User: I have a 73-residue minibinder and its target, a secreted bacterial protein or possibly one domain of it.

Target: MNLSSRPSTRTFLSAAVIALLALQSAPTLNAQSEEAAIPDLSGLWDGGGRARPVNSADVPWTSENFPVLNERAIAYQQVFEEIIAPKYDCQPSSSPAVQYDPYHMQVTQWPDRVMFRYEKDDQLRTVWLDGRQPKAVDFSNQGFSVGYYEDGALHVTTTHFLFDITGFDDYNGIPSSSQKVVTERYWMEGEDLHVTLTVEDPMFLREPASYTTRWVPAREGYVLGAFDCDPESARASVRFFPSKYK

Starting design: RFRWFERQFRYFKRRFPEIFDLDDPDSPLYRFAVRYGRSPDPDLFDLDDEADVFFLNRFLTEEFFLELLERRR

Predicted complex (target, then binder):
Amino acid sequence: MNLSSRPSTRTFLSAAVIALLALQSAPTLNAQSEEAAIPDLSGLWDGGGRARPVNSADVPWTSENFPVLNERAIAYQQVFEEIIAPKYDCQPSSSPAVQYDPYHMQVTQWPDRVMFRYEKDDQLRTVWLDGRQPKAVDFSNQGFSVGYYEDGALHVTTTHFLFDITGFDDYNGIPSSSQKVVTERYWMEGEDLHVTLTVEDPMFLREPASYTTRWVPAREGYVLGAFDCDPESARASVRFFPSKYK
Amino acid sequence: RFRWFERQFRYFKRRFPEIFDLDDPDSPLYRFAVRYGRSPDPDLFDLDDEADVFFLNRFLTEEFFLELLERRR
Repeated sequence: MNLSSRPSTRTFLSAAVIALLALQSAPTLNAQSEEAAIPDLSGLWDGGGRARPVNSADVPWTSENFPVLNERAIAYQQVFEEIIAPKYDCQPSSSPAVQYDPYHMQVTQWPDRVMFRYEKDDQLRTVWLDGRQPKAVDFSNQGFSVGYYEDGALHVTTTHFLFDITGFDDYNGIPSSSQKVVTERYWMEGEDLHVTLTVEDPMFLREPASYTTRWVPAREGYVLGAFDCDPESARASVRFFPSKYK
Repeated sequence: RFRWFERQFRYFKRRFPEIFDLDDPDSPLYRFAVRYGRSPDPDLFDLDDEADVFFLNRFLTEEFFLELLERRR
């Protein structure tokens, strides 16, 4: 059987293979019976006081949901000094701290990615939607994020973190390892952007730690400006007042 | 890309120099390097090199806390 011969049979054979692939790649026909809409998460979001009512259970880490540290994390916490936190070298916080900070966040959705631009430290985070997977070269303090849409929500998984003595929390000195996995689910409720975030790190946490919070639309006319961090100015705030900061 | 990792490593090395002393065959970092088939030669470690960063990242994650528990009197 010579497949290089073309008239109707080879075209049909090639078309049958392409049609089978097209039929399987057209499971969007099933998406018509299921919610096909991608949620509109794009916008400029405020995570500050307007989003976090007083006495709200949405405060990420309370005494009731504080992460359960193992002995490794406690050992690192005991040698943590606030001055070493990344903010005192103008380095962006890792996840989950960057998602937790009460600053503004801009979300922009593209067909192959979602871009998060954080007001704090001018951090830009890309969530890839095109099925790519991280490789060894992708280890970084920010990790590598991939995602997908399901049931009207964006699901994000971030891996490939480097060790970070403040990787979970730079106030309490809670570390994270290269085994940290951060999962996030974003969805709309009314005009608000909601997120549930879960952190797993078997090297430092005895169990997953989770919280849910929300982001509200930024005030009209708000513009995301440069953060303009200066390490010497930042360090001065903690070097001279140790009792206030530890 | 590795600026924050390098800052942490330098901080720990300054604070606990005996743990990171690659001229001492009994130091934890030296023994860790030998255990995982790496040369302990300090001139071969480059904090701009991904493989060296990943190796040191592994030491910070897997071994260093044991030394902290033993030395924190």

How does the binder sit?

Advisor: All the structures and binding effects here are computed, and none is measured. The binder uses its first and third helices. On the first, Arg3 and Arg15 form salt bridges with target Asp89 and Glu81, while Trp4, Gln8 and Phe12 meet the target loop around Phe163. The third helix runs from that loop to the target helix carrying Tyr76. Each step edits the baseline, the best design so far.

User: What does Thr61Met do?

Advisor: Binder Thr61, in the third helix, rests against target Met203. With methionine, predicted affinity decreases sharply. No reliable pose emerges, so the cause is unclear.

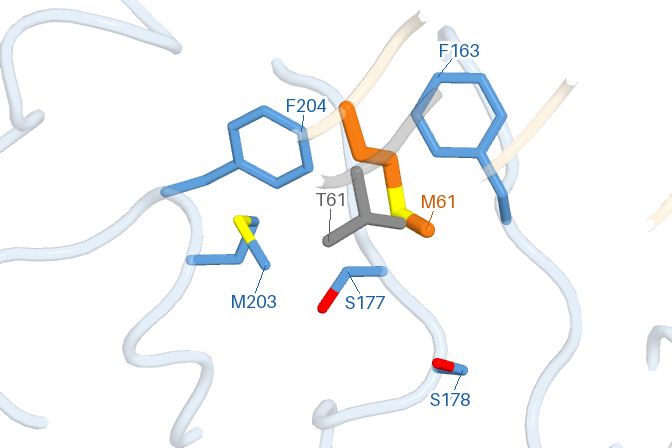
Thr61Met near target Phe163, Ser178 and Met203, with the old side chain gray, the new one orange and target residues blue. These views use one predicted model apiece and draw its polar contacts as dashes; the description keeps to bonds found in a majority of the models.

User: And Gln8Asn?

Advisor: Binder Gln8 hydrogen-bonds to the backbone of target Phe163 and Ile165 and lies against Asp164. The variant is a much poorer predicted binder, with no dependable placement. Asparagine keeps the amide but may be too short to make those bonds.

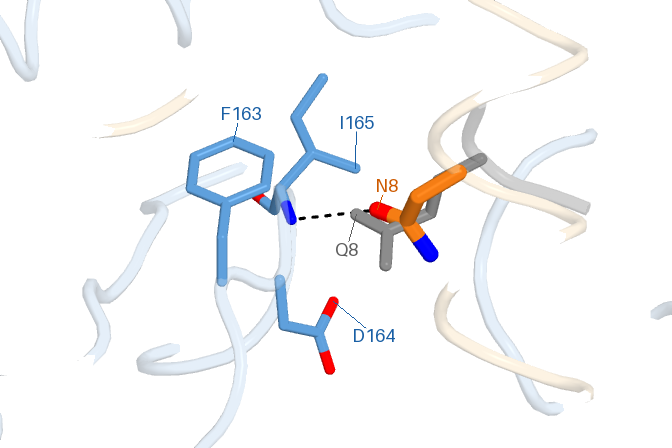
Gln8Asn beside target Phe163, Asp164 and Ile165.

User: What about Arg15His?

Advisor: This replaces the binder's salt-bridge partner for target Glu81. The design is far less likely to bind, by the model. Its pose is uncertain, but a shorter, mostly neutral histidine probably cannot sustain the pairing.

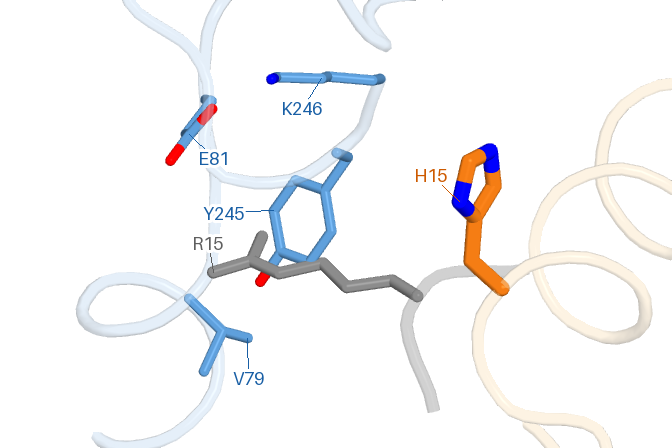
Arg15His with target Val79, Glu81 and Tyr245.

User: How does Gln8His fare?

Advisor: It swaps out the glutamine bonded to the backbone of target Phe163 and Ile165, and it underperforms badly in silico. There is no trustworthy pose, though a rigid ring plausibly misses the amide's bonding geometry.

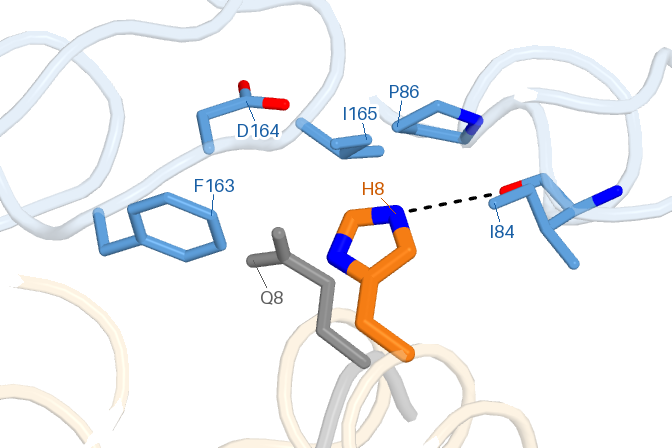
Gln8His among target Ile84, Phe163 and Ile165.

User: What happens with Val53Tyr?

Advisor: Binder Val53, in the third helix, touches target Leu162. Predicted affinity decreases steeply, and the binder cannot be placed with confidence. Tyrosine may be too bulky here.

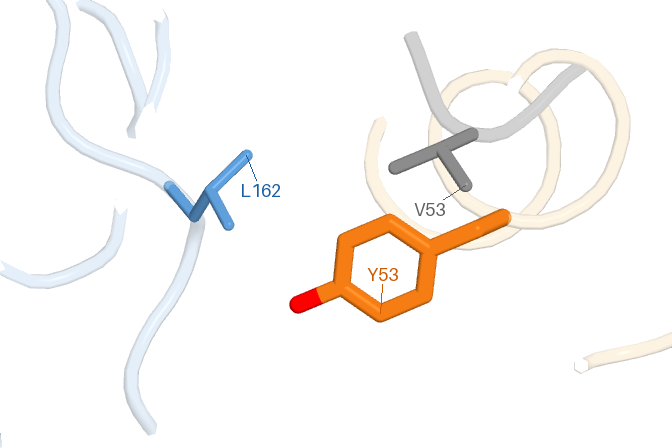
Val53Tyr next to target Leu162.

User: And Asn57Tyr?

Advisor: Binder Asn57 contacts target Leu162 and hydrogen-bonds to the Phe163 backbone. Tyrosine makes a far poorer predicted binder. Without a firm pose, I can only suggest that the ring sacrifices that bond and crowds the loop.

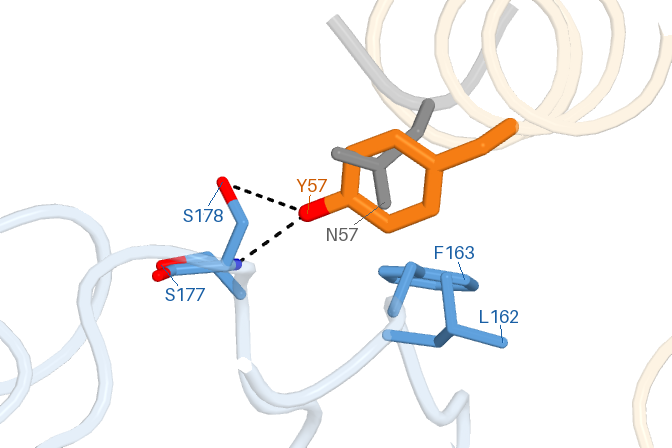
Asn57Tyr near target Leu162, Phe163 and Ser177.

User: What about Arg1Met?

Advisor: The binder's first residue only grazes target Val137 and Phe139. The variant underperforms in silico and has no clear pose. Such faint contacts do not explain the loss.

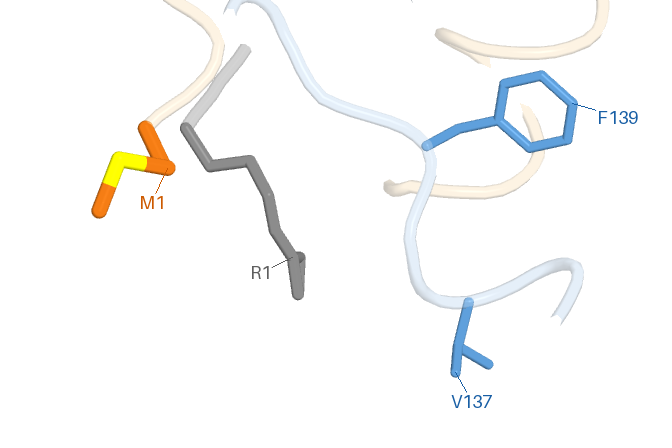
Arg1Met beside target Val137 and Phe139.

User: What does Thr61Glu do?

Advisor: It replaces the binder threonine resting on target Met203. Predicted affinity increases greatly, and this becomes the baseline. Glu61 lies against target Phe163, Ser177 and Ser178, hydrogen-bonding to both the side chain and backbone of Ser178. Its carboxylate probably supplies an anchor that threonine cannot reach and methionine cannot form. Elsewhere, binder Arg7 gains a salt bridge with target Asp89.

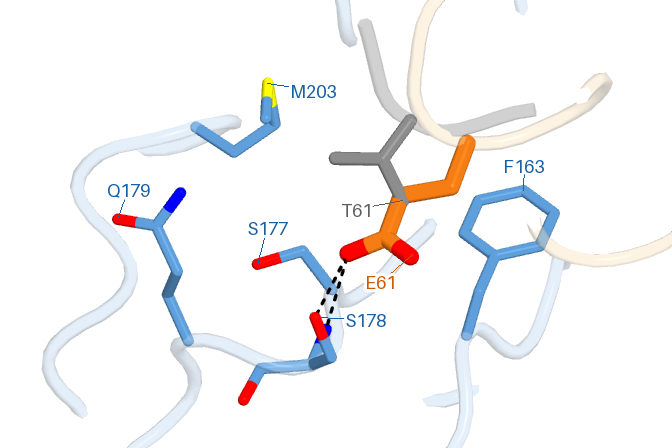
Thr61Glu with target Phe163, Ser177, Ser178 and Met203.

User: How about Trp4Phe?

Advisor: In the new baseline, binder Trp4 sits against target Pro86 and Gln91. Phenylalanine gives a better predicted binder and is carried forward. The pose shifts: Phe4 meets target Ile84, Pro86, Asn141 and Asp164, while binder Arg1 bonds to the backbone of target Ala136 and Val137. The smaller ring may seat more easily, although binder Arg7 loses its salt bridge.

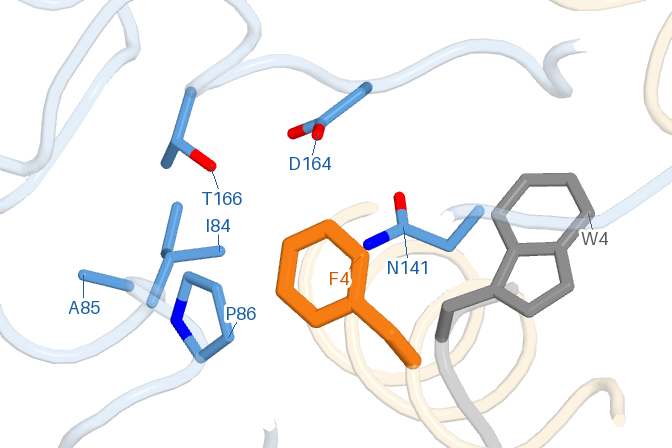
Trp4Phe near target Ile84, Pro86, Asn141 and Asp164, with the earlier binder superimposed.

User: And Leu60Phe?

Advisor: Binder Leu60 touches target Phe163, and its backbone hydrogen-bonds to target Tyr76. The edit leaves the design less likely to bind, by the model. Phe60 keeps the Phe163 contact, but the pose moves and the Tyr76 bond disappears, suggesting that the ring displaces the helix.

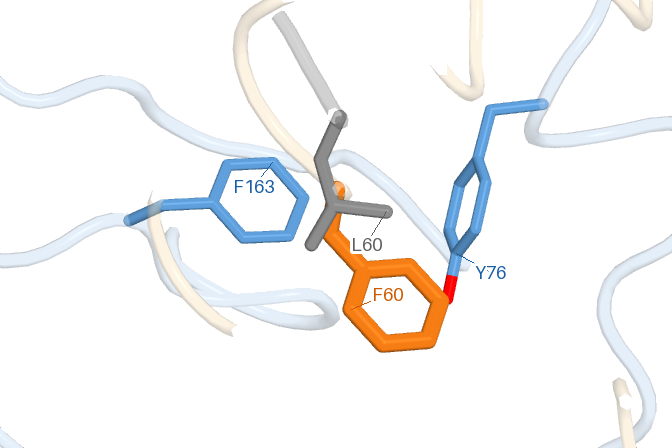
Leu60Phe with target Tyr76 and Phe163.

User: What happens with Phe65Ile?

Advisor: Binder Phe65 leans on target Arg72 and Tyr76. The variant outperforms the baseline in silico and takes its place. Ile65 keeps those contacts and adds target Met203, while binder Leu69 gains target Glu71 and Arg72. A compact, branched side chain seems to let this end of the helix fit more snugly.

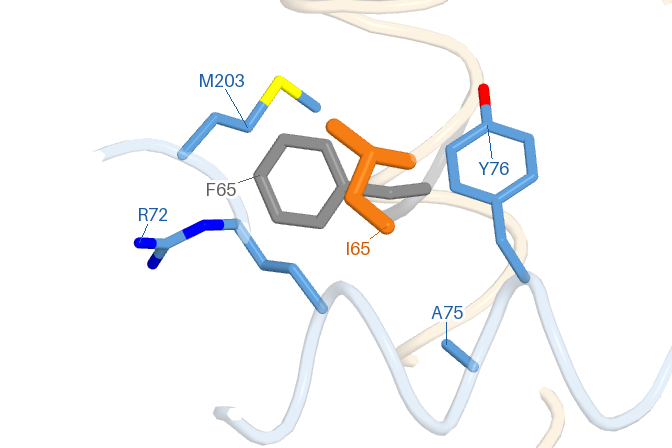
Phe65Ile among target Arg72, Tyr76 and Met203.

User: What about Phe64Tyr?

Advisor: Binder Phe64 lies against target Tyr76. With the added hydroxyl, predicted affinity decreases. Tyr64 still touches Tyr76 but gains no hydrogen bond to the target, and binder Ile65 loses target Met203. The hydroxyl may disturb the packing without compensation.

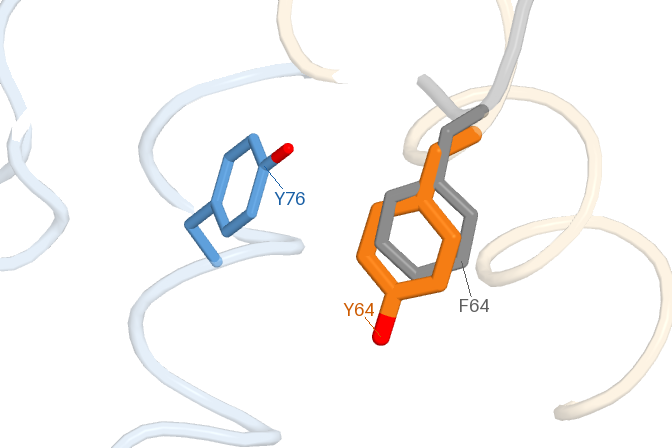
Phe64Tyr beside target Tyr76.

User: And Phe16Glu?

Advisor: Binder Phe16, in the loop after the first helix, covers target Val79. The result is a much poorer predicted binder. Glu16 touches target Tyr245 instead, and binder Phe12 and Val53 lose target Phe163 and Leu162. A charged group probably makes poor cover for a hydrophobic patch.

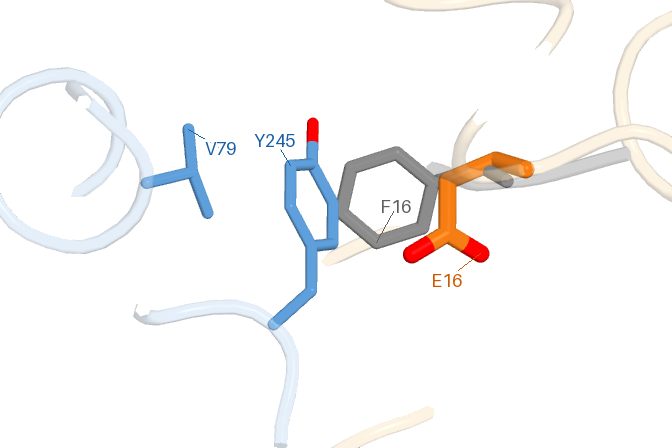
Phe16Glu near target Val79 and Tyr245.

User: What does Gln8Glu do?

Advisor: Binder Gln8 still bonds to the backbone of target Phe163 and Ile165. Glutamate makes binding far less likely, by the model. The pose shifts and those bonds vanish, leaving Glu8 against target Ile84, Pro86 and Ile165, near the negative Asp89. Glutamate has the length but no side-chain hydrogen-bond donor. Together with asparagine and histidine, it suggests this site needs both glutamine's reach and its amide.

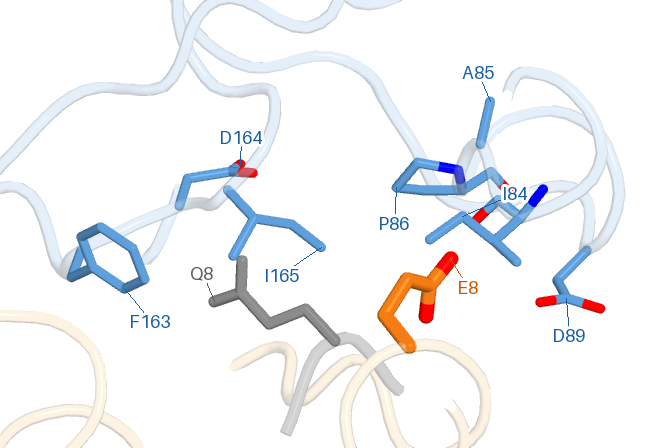
Gln8Glu with target Pro86, Asp89, Phe163 and Ile165.

User: How does Glu61Phe fare?

Advisor: Binder Glu61 hydrogen-bonds to target Ser178 and touches Phe163, Ser177 and Met203. The variant underperforms heavily in silico. Phe61 retains Phe163 and Met203 but loses the serines. As with methionine, hydrophobic bulk appears to be no substitute for polar bonding.

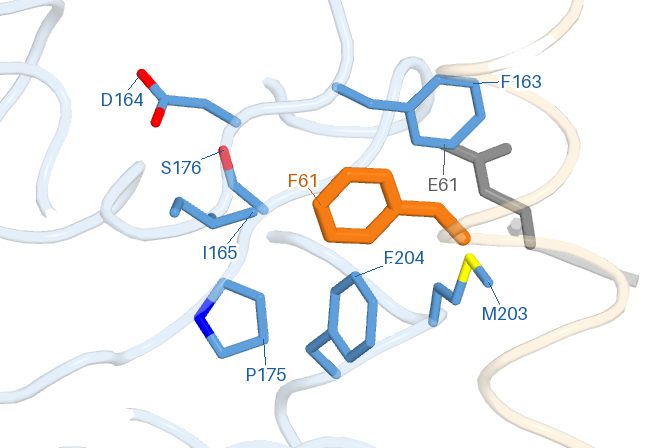
Glu61Phe near target Phe163 and Met203.

User: And Arg3Ser?

Advisor: Binder Arg3 forms a salt bridge with target Asp89 and touches Gln91. Predicted affinity is about unchanged, so the baseline keeps arginine. Ser3 hydrogen-bonds to Gln91, and binder Arg7 takes over the Asp89 salt bridge, which may offset the loss.

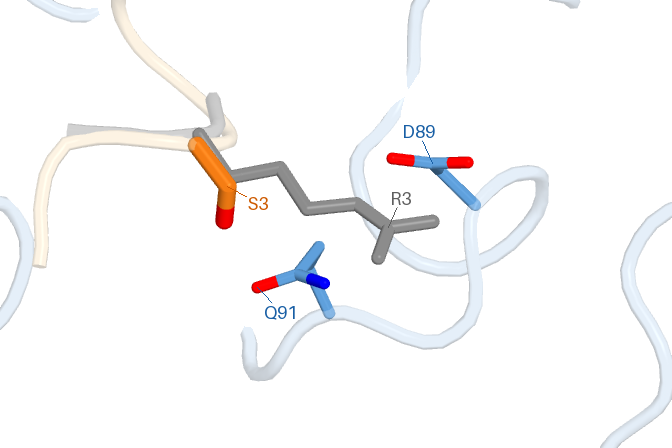
Arg3Ser beside target Asp89 and Gln91.

User: Which design comes out best?

Advisor: The one carrying Thr61Glu, Trp4Phe and Phe65Ile. It is a far better predicted binder than the start, with a confidently modelled interface.

Final design: RFRFFERQFRYFKRRFPEIFDLDDPDSPLYRFAVRYGRSPDPDLFDLDDEADVFFLNRFLEEEFILELLERRR

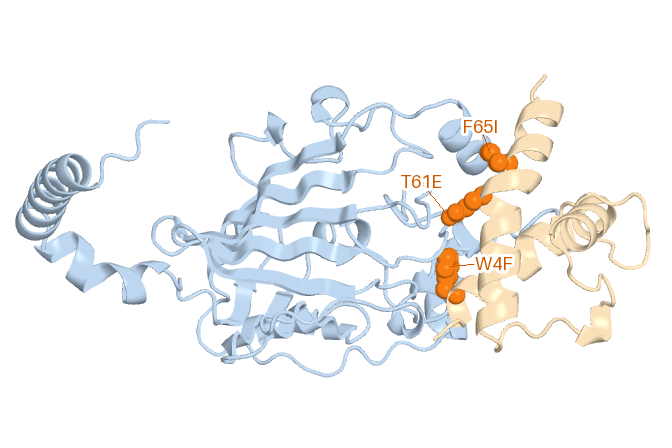
The final complex, with the target pale blue, the binder pale orange and side chains that differ from the start as orange spheres.

User: What does this target want from a binder?

Advisor: The predictions favor precise polar anchors: binder Glu61 for target Ser178, binder Gln8 and Asn57 for the target backbone around Phe163, and binder Arg15 for target Glu81. Target Asp89 seems content with arginine at either binder position 3 or 7. Binder Arg1 is also preferred to methionine.

Around these anchors, they favor hydrophobic side chains of fitting size: binder Phe4 at target Pro86, Phe16 at Val79, Val53 at Leu162, Leu60 at Phe163, and Phe64 and Ile65 at Tyr76.

Among the binder edits tried, they disfavor aromatic rings at 53, 57, 60 and 61, methionine at 61, a hydroxyl on the ring at 64, histidine at 15, negative charge at 16, and even close substitutes for glutamine at 8.